Interviewer: A tyrosine on one of the target's helices meets both chains of our starting antibody Fv. The target is the trafficking protein particle complex subunit 2-like protein from Microbotryomycetes.

Its sequence is: MLSILSIAVLGRHGNPLFLESYSSRRGGQTDLKWHYAANTALDFFEERELPAAKTTESYLGMLFAMEDYAVYGYQTNTRVKFVLAIALADAVVRDLDVKTIFRAIHNAYIAHISNPFTSAETDNPAAFAAPIRSVKFKRAMDAIAGRSISAASTDS

The Fv starts as: VH: EVKLEESGGGLVQPGGSMKLSCVASGITFSDYSLSWVRQSPEKGLEWVAEIRIERLNYATHYAASVKGRFTISRDDSKSSVYLQMNNLRPEDTGIYYCTTNFSLNPEENYWGQGTSLTVSS VL: DIVLTQSPASLAVSLGQRATISCRASESVIRVYINDLNWFQQRPGQPPKLLIYAASFLASGVPARFSGSGSGTDFSLNIHPMEEDDTAMYFCQQIRKRPYTFGGGTKLEIK

The two are predicted to dock like this:
Amino acid sequence: MLSILSIAVLGRHGNPLFLESYSSRRGGQTDLKWHYAANTALDFFEERELPAAKTTESYLGMLFAMEDYAVYGYQTNTRVKFVLAIALADAVVRDLDVKTIFRAIHNAYIAHISNPFTSAETDNPAAFAAPIRSVKFKRAMDAIAGRSISAASTDS
Amino acid sequence: EVKLEESGGGLVQPGGSMKLSCVASGITFSDYSLSWVRQSPEKGLEWVAEIRIERLNYATHYAASVKGRFTISRDDSKSSVYLQMNNLRPEDTGIYYCTTNFSLNPEENYWGQGTSLTVSS
Amino acid sequence: DIVLTQSPASLAVSLGQRATISCRASESVIRVYINDLNWFQQRPGQPPKLLIYAASFLASGVPARFSGSGSGTDFSLNIHPMEEDDTAMYFCQQIRKRPYTFGGGTKLEIK
């Protein structure tokens, strides 16, 4: 099974909407690591928009890799960006599995922006790139990452 | 142990051409984006051009003052980056450094010693 | 273009004392929670050397007497205690967006 270390959602202009660490060590240097990974991913989104792109497919594949993790990208038609950091382990990371994860993230995002109460709570209805404060969305991301959650925090 | 060595600078007349080279050692060159940065007393440090890695489609970017006149390129098999400079102007005078841009490890920012370019009649 | 304004242009500091150099950006340099602001030291006849990245993090091999602070548009480089080897030009740089720009520099001297 894939080990998801971080999930990020970035707005049209690269502004962070959601960023969560799922690695076993958190705080300090770990937070900086995933902030940098998302920041670096923006470079790859920018360059994949250049003339060499042959397809408008949302899934961009692996953007870059480090010794112990790889970062994957996905961009919606509205230029919202999803970033996954996945641990490099003995198991092979397959594009199909990563695509499945991104589709789950995308569905959760669509549900979030399509909720009338969520949209009414933002300062600007046209600014669907506002930071995501939803507990429901966070739980969906936690579930995708396979993060254990107490029974009191189970989404249903 | 990391070395970037620029060459190809010199004296050139306005309207002339010059090609700068930079050879790297002590790094895995293909992992690094490269930039040219120039320095003059009048303008200080000025970013000139950038070329990204293969995974970023070797994308190139230029400062507005040199766009259309300068071309950056790289040859990963020779661990080299180049700057072709055409239609040179006196304001292009300065010391030209090649530098690494490696956003994955932002502290890995290496610079060469620079090569001097003088554009004068 | 993001304009970086450094102050002072020149600074003389006694050995062992604290030197503070400021850098102000014309717009925020934050991208994905990271301040895309670097500090460089340039000794006479040498290329720039990275001291601080992301406003506050020491580059590998840089002594702990260097520190960076600030966020958004206002940044400081601190050197304490000041040593003889610290006589140099100091530059801030933003990499938030192209063109990547540098501050005008601060000349730091002993005494």
């Amino acid at each position: 099974m894939l080990s998801i270390l971080s999930i990020a959602v970035l707005g049209r202009h690269g502004n962070p909407l959601f960023l969560e660490s799922y690695s076993s060590r958190r705080g300090g240097q770990t937070d900086l690591k995933w902030h940098y990974a998302a920041n670096t991913a923006l470079d790859f989104f920018e360059e994949r928009e250049l003339p060499a792109a042959k397809t408008t497919e949302s899934y961009l594949g692996m953007l870059f890799a480090m010794e112990d993790y790889a970062v994957y990208g996905y961009q919606t038609n509205t230029r919202v960006k999803f970033v996954l950091a996945i641990a490099l382990a003995d198991a092979v990371v397959r594009d199909l599995d990563v695509k499945t994860i991104f589709r789950a993230i995308h569905n959760a995002y669509i549900a979030h922006i399509s909720n009338p109460f969520t949209s009414a709570e933002t300062d600007n209805p046209a600014a669907f790139a506002a930071p995501i404060r939803s507990v429901k969305f966070k739980r969906a991301m936690d579930a995708i990452a396979g993060r254990s959650i107490s029974a009191a925090s189970t989404d249903s | 142990e990391v070395k970037l060595e620029e060459s190809g600078g010199g004296l050139v007349q306005p309207g002339g051409s010059m090609k700068l080279s930079c050879v790297a050692s002590g790094i895995t060159f293909s992992d690094y984006s490269l930039s040219w940065v120039r320095q003059s007393p009048e303008k200080g440090l000025e970013w000139v051009a950038e070329i990204r890695i293969e995974r970023l489609n070797y994308a190139t970017h230029y400062a507005a003052s040199v766009k259309g006149r300068f071309t950056i390129s790289r040859d990963d098999s020779k661990s080299s980056v180049y700057l072709q400079m055409n239609n040179l102007r006196p304001e292009d005078t300065g010391i030209y450094y090649c530098t690494t841009n490696f956003s994955l490890n932002p502290e890995e920012n290496y610079w060469g010693q620079g090569t001097s370019l003088t554009v004068s009649s | 273009d993001i304009v970086l304004t450094q102050s002072p242009a020149s600074l003389a500091v006694s050995l062992g004392q604290r030197a503070t150099i400021s850098c102000r950006a014309s717009e925020s340099v934050i991208r994905v929670y990271i301040n895309d602001l670097n500090w460089f030291q340039q000794r006479p006849g040498q290329p720039p050397k990275l001291l601080i990245y992301a406003a506050s993090f020491l580059a590998s091999g840089v002594p702990a007497r260097f520190s960076g602070s600030g966020s958004g548009t206002d940044f400081s480089l601190n050197i304490h205690p000041m040593e003889e080897d610290d006589t140099a030009m100091y530059f801030c740089q933003q990499i938030r967006k192209r063109p990547y720009t540098f501050g005008g520099g601060t000349k730091l001297e002993i005494k």

Designer: That tyrosine is Y36. Target residues take no prefix, while H: and L: mark the heavy and light chains, numbered sequentially rather than by an antibody scheme. Every structure and outcome here is computed, and none is measured. Each round is compared with the baseline, the best design so far.

Interviewer: We begin with I to V at position L:34, in CDR-L1, where the isoleucine rests against H35 and Y36. Can I order it without worrying about losing binding?

Designer: No, predicted binding drops sharply, so the isoleucine stays. The variant has no reliable placement on the target. Valine is only one carbon smaller, which suggests that this spot needs a close fit.

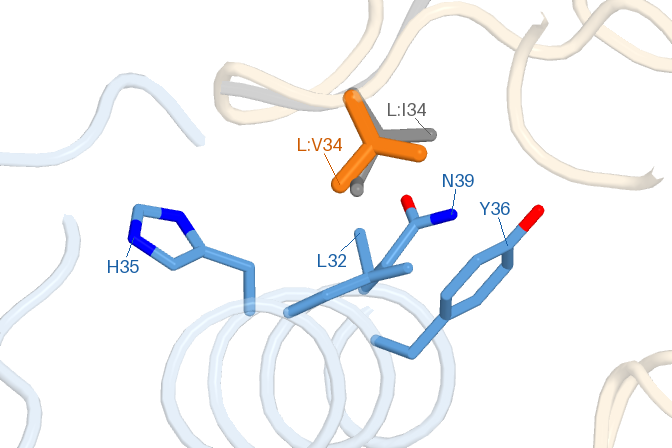
I to V at position L:34 is shown with L32, H35, Y36 and N39, with the old side chain gray, the new one orange and target residues blue. These views use one predicted model apiece and draw its polar contacts as dashes; the text follows the consensus of the predictions, so the two can differ.

Interviewer: In CDR-H3, H:N105 only grazes M66. If we make N to K at position H:105, do we lose affinity?

Designer: No, we are predicted to gain it, and the edit joins the baseline. The lysine makes no lasting contact. Elsewhere, H:S103 gains a hydrogen bond to T40, while L:D36 loses its bond to N39 and L:A54 leaves Y36. The benefit may come indirectly, from how the loop settles.

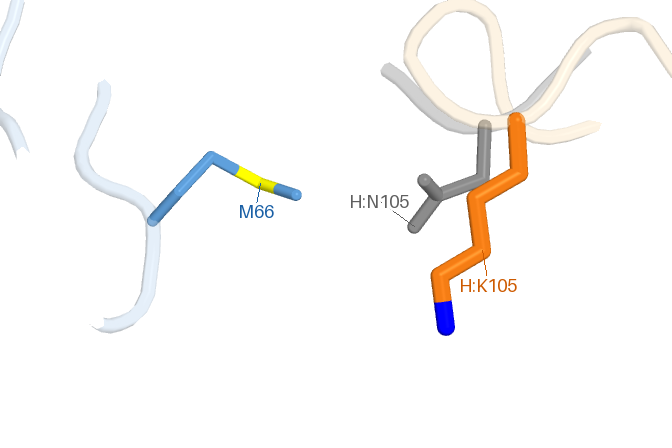
N to K at position H:105 is shown with M66.

Interviewer: H:L56, in CDR-H2, lies against F44 and E47. Does L to V at position H:56 favour binding or disfavour it?

Designer: It strongly disfavours it in the prediction, so we keep leucine. Valine touches the same residues and H:R55 gains packing against M62, but the salt bridge from H:R52 to D43 goes. Perhaps the loop adjusts to the shorter side chain at that bridge's expense.

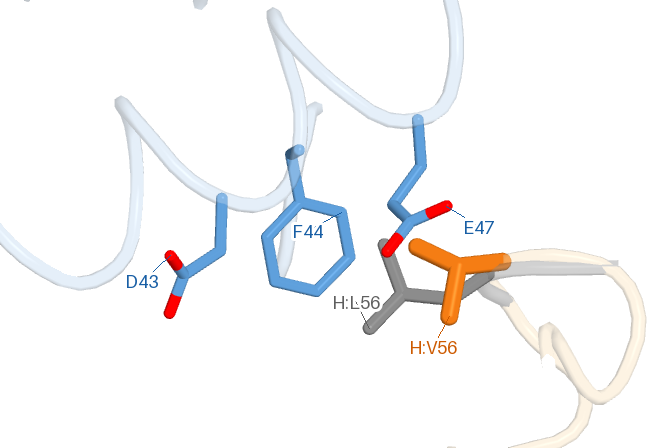
L to V at position H:56 is shown with D43, F44 and E47.

Interviewer: Back in CDR-H3, H:S103 has that hydrogen bond to T40. After S to G at position H:103, does the Fv bind more or less avidly?

Designer: Less avidly, the prediction says, and serine stays. Glycine just brushes Y36 and T40. Although L:V32 picks up A38, H:L104 comes away from T40 and L:Y53 from Y36. Removing the hydroxyl and freeing the backbone probably loosens the neighbouring packing.

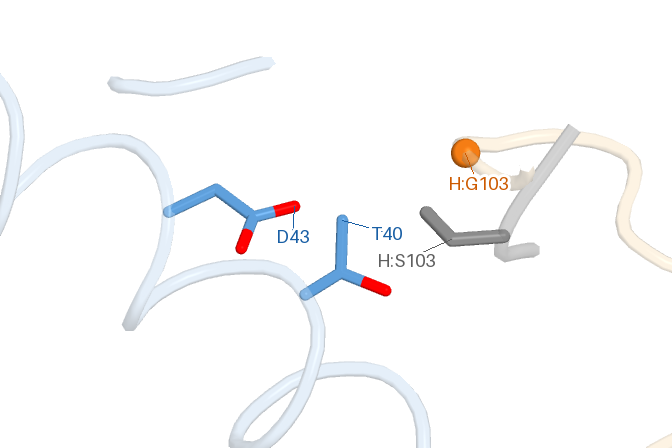
S to G at position H:103 is shown with T40 and D43.

Interviewer: Return to L:I34, against H35 and Y36. Would I to L at position L:34 strengthen the grip?

Designer: No, it weakens the modelled grip, and the baseline stands. Leucine still reaches both residues, but L:R31 stops packing against N39. Taken with the valine result, this suggests that isoleucine's size and branching both matter.

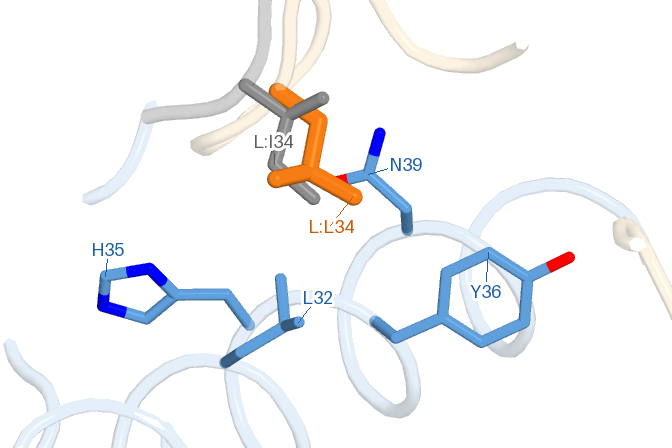
I to L at position L:34 is shown with L32, H35, Y36 and N39.

Interviewer: H:P106 in CDR-H3 and the framework residue L:Y53 both press on Y36. What do P to G at position H:106 and Y to Q at position L:53 together do to the strength of the complex?

Designer: They are computed to weaken it greatly, so neither is kept. No dependable bound arrangement emerges. Each edit takes a ring away from Y36, plausibly stripping its nonpolar cover, but I cannot divide the blame between them.

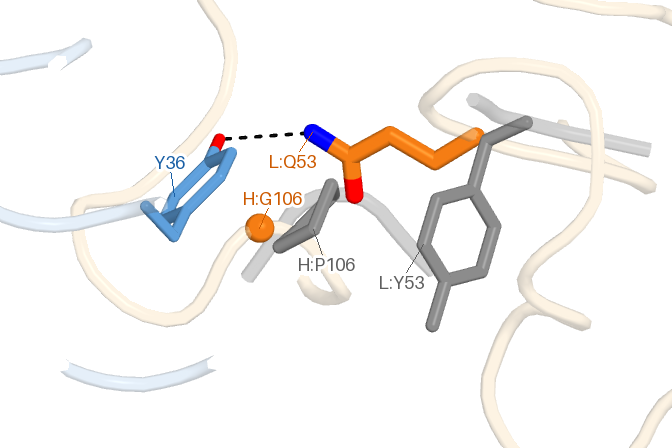
P to G at position H:106 and Y to Q at position L:53 are shown with Y36.

Interviewer: Take just the proline beside Y36. Can I order P to D at position H:106 without risking binding?

Designer: No, expect binding to fall steeply, so proline stays. Aspartate finds no stable partner. The bond from H:S103 to T40 disappears, and H:L104 leaves T40 and F64, although the light chain gains contacts with Y36, A38 and N39. A charged, more flexible residue probably suits neither the aromatic neighbour nor the loop's shape.

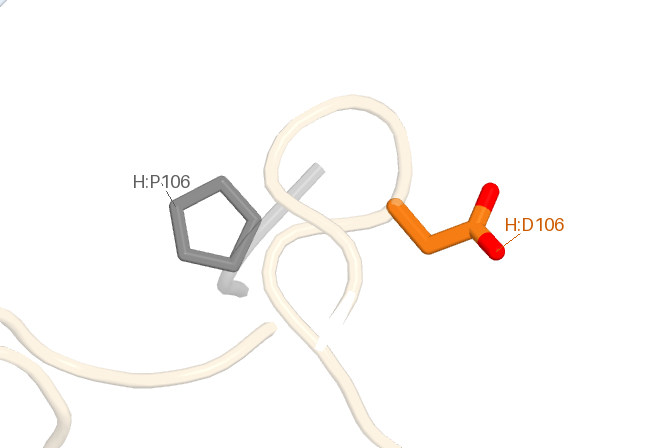
P to D at position H:106 is shown with the old binder laid onto the new pose and no target residue near enough to draw.

Interviewer: L:R31, in CDR-L1, forms salt bridges with D43 and E46, lies along N39 and L42, and bonds to N39 through its backbone. If we make R to F at position L:31, do we lose affinity?

Designer: Yes, predicted affinity falls a long way, and we keep arginine. The variant cannot be placed with confidence. Phenylalanine offers nonpolar surface, but this acidic stretch of helix likely needs a positive partner.

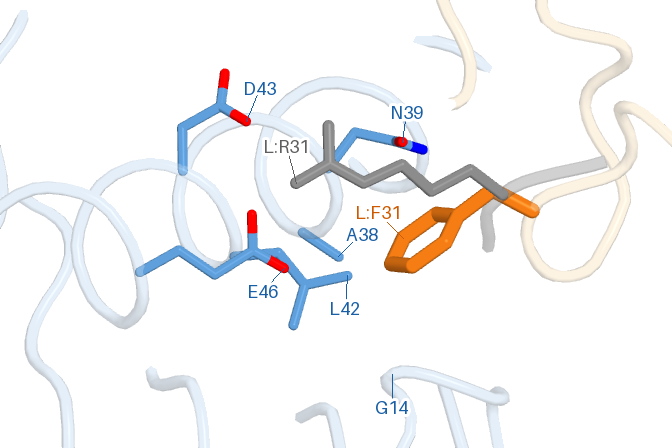
R to F at position L:31 is laid onto the earlier design's pose, beside N39, L42, D43 and E46.

Interviewer: H:L56 still sits against F44 and E47. Does L to Y at position H:56 favour binding or disfavour it?

Designer: It heavily disfavours predicted binding, so leucine remains. There is no trustworthy pose to inspect. Since smaller valine and larger tyrosine both fare badly, I infer a space that suits leucine's dimensions.

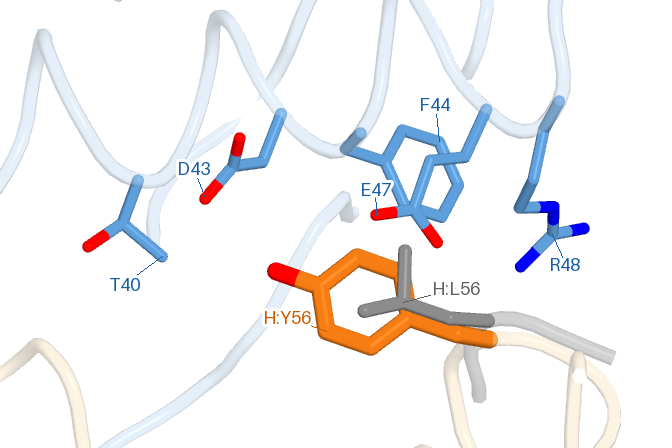
L to Y at position H:56 is shown with T40, D43, F44, E47 and R48.

Interviewer: L:Y33 in CDR-L1 touches P16, L19 and H35, and L:R98 in CDR-L3 forms a salt bridge with E47. After Y to W at position L:33 and R to K at position L:98, is binding more or less avid?

Designer: Apparently neither; computed binding looks about the same, and the baseline stands. Tryptophan keeps those contacts and adds L10, F18 and A38, while L:V32 trades L10 for P16. Lysine does not hold the salt bridge. A gain and a loss may cancel, or both edits may matter little.

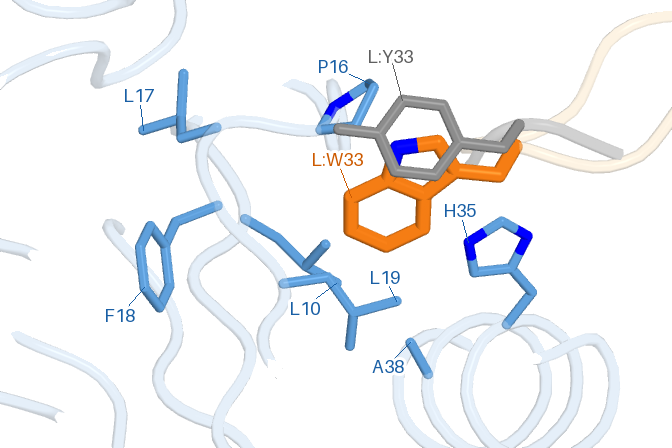
Y to W at position L:33 is shown with L10, P16, F18, L19, H35 and A38.

Interviewer: In CDR-H2, H:R55 leans on F44 and bonds to the backbone of M62 and L63, close to the like charge of R48. L:R31 holds N39, L42, D43 and E46. Would R to Y at position H:55 with R to E at position L:31 strengthen the grip?

Designer: No, the predicted grip is far weaker, and both edits are dropped. No convincing pose appears. Glutamate might be repelled by D43 and E46, consistent with the earlier cost of losing that arginine, but the tyrosine's share is unknown.

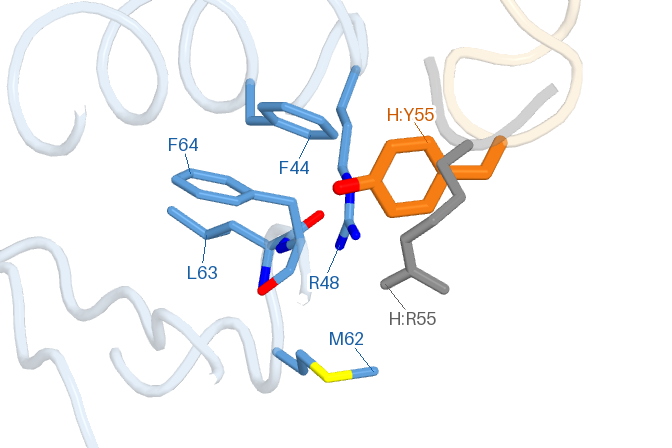
R to Y at position H:55 is laid onto the earlier design's pose, beside F44, R48, M62, L63 and F64.

Interviewer: L:V32, in CDR-L1, nestles against L10 and N39, with a backbone hydrogen bond to N39. What does V to H at position L:32 do to the strength of the complex?

Designer: It weakens the modelled complex considerably, so valine stays. Histidine touches N39, L42 and E46 and bonds to D43, and the pose shifts. L:Y33 gains hydrogen bonds to H35 and N39, but H:R52 loses its bridge to D43, and H:L56 and H:H61 lose their contacts with E47. The larger, polar residue seems to win local contacts by displacing the heavy chain.

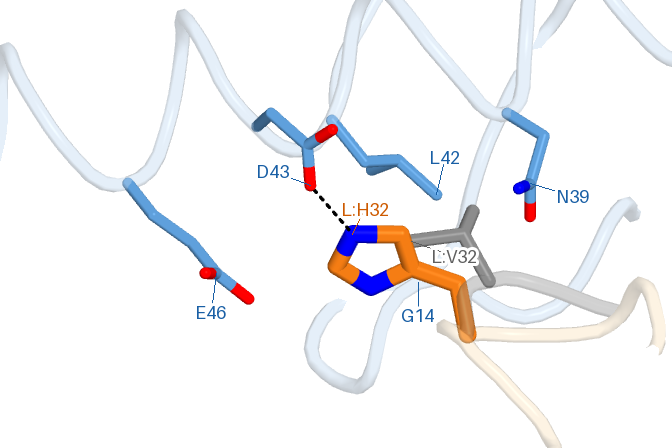
V to H at position L:32 is shown with N39, L42, D43 and E46, with the old binder laid onto the new pose.

Interviewer: H:R55 still meets F44, M62 and L63 near R48, and L:F57 in CDR-L2 rests on the target's L32. Can I order R to G at position H:55 with F to Y at position L:57 without worrying about binding?

Designer: Yes, binding is expected to improve, and both edits enter the baseline. Glycine hardly reaches F44, and tyrosine keeps the contact with L32. H:H61 and L:R98 lose their links to E47, so the contacts alone don't explain the gain. Relief of repulsion from R48 is plausible, but neither edit is tested alone.

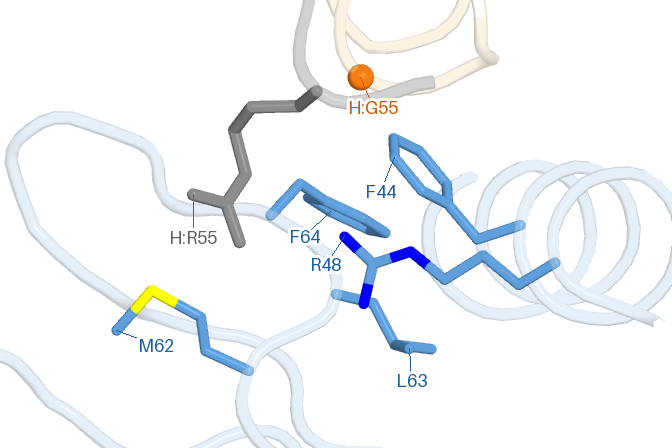
R to G at position H:55 is shown with F44, R48, M62, L63 and F64.

Interviewer: L:D36, in CDR-L1, currently has no consistent contact with the target. If we make D to H at position L:36, do we lose affinity?

Designer: No, predicted affinity rises, and this becomes the baseline. Histidine makes a hydrogen bond to N39. L:R31 exchanges its packing on N39 for a bond to that residue's backbone, and H:H61 and L:R98 regain E47. The new bond may help, as may removing a negative charge near an acidic helix.

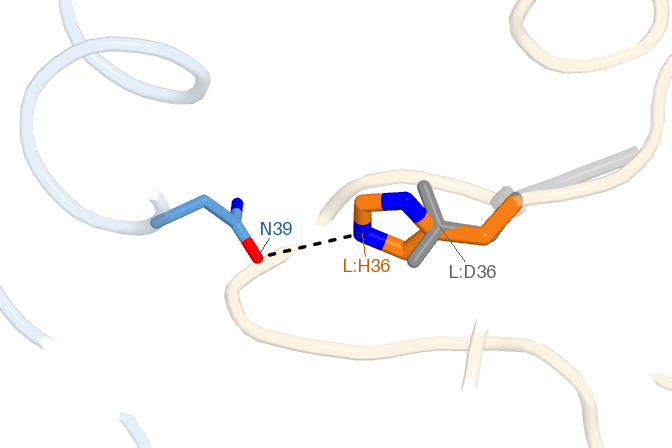
D to H at position L:36 is shown with N39.

Interviewer: Which design comes out best overall?

Designer: That one, and it is predicted to bind far better than the start, with a confidently modelled interface. It carries N to K at position H:105, R to G at position H:55, F to Y at position L:57 and D to H at position L:36.

Its sequence is: VH: EVKLEESGGGLVQPGGSMKLSCVASGITFSDYSLSWVRQSPEKGLEWVAEIRIEGLNYATHYAASVKGRFTISRDDSKSSVYLQMNNLRPEDTGIYYCTTNFSLKPEENYWGQGTSLTVSS VL: DIVLTQSPASLAVSLGQRATISCRASESVIRVYINHLNWFQQRPGQPPKLLIYAASYLASGVPARFSGSGSGTDFSLNIHPMEEDDTAMYFCQQIRKRPYTFGGGTKLEIK

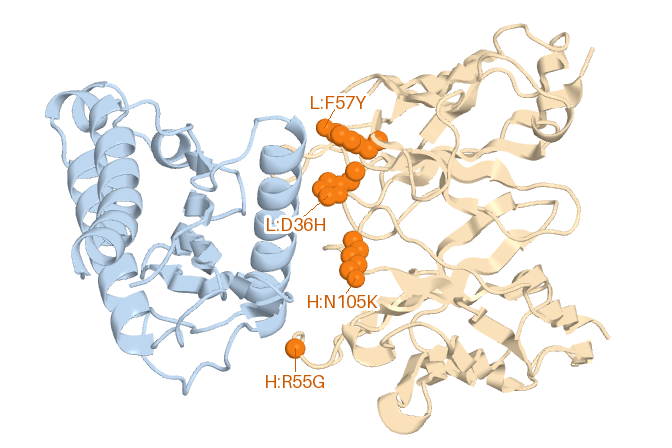
The final complex is shown with the target pale blue, the binder pale orange and the side chains that differ from the start as orange spheres.

Interviewer: So what does this target want from a binder?

Designer: The predictions favour closely fitted packing: L:I34 and H:P106 around Y36, alongside L:Y53; small L:V32 against L10 and N39; and H:L56 against F44. H:L104 covers F64 and M66, though no edit tests it. On the polar side, they favour positive L:R31 facing D43 and E46, the hydroxyl of H:S103 at T40, and L:H36 at N39. They also prefer lysine at H:105, and glycine at H:55 paired with tyrosine at L:57.

They argue against removing the positive charge at L:31, putting glycine at H:103 or aspartate at H:106, and reshaping the snug aliphatic residues, even conservatively. New contacts appear to be worth little here when they cost the existing ones with D43 and E47.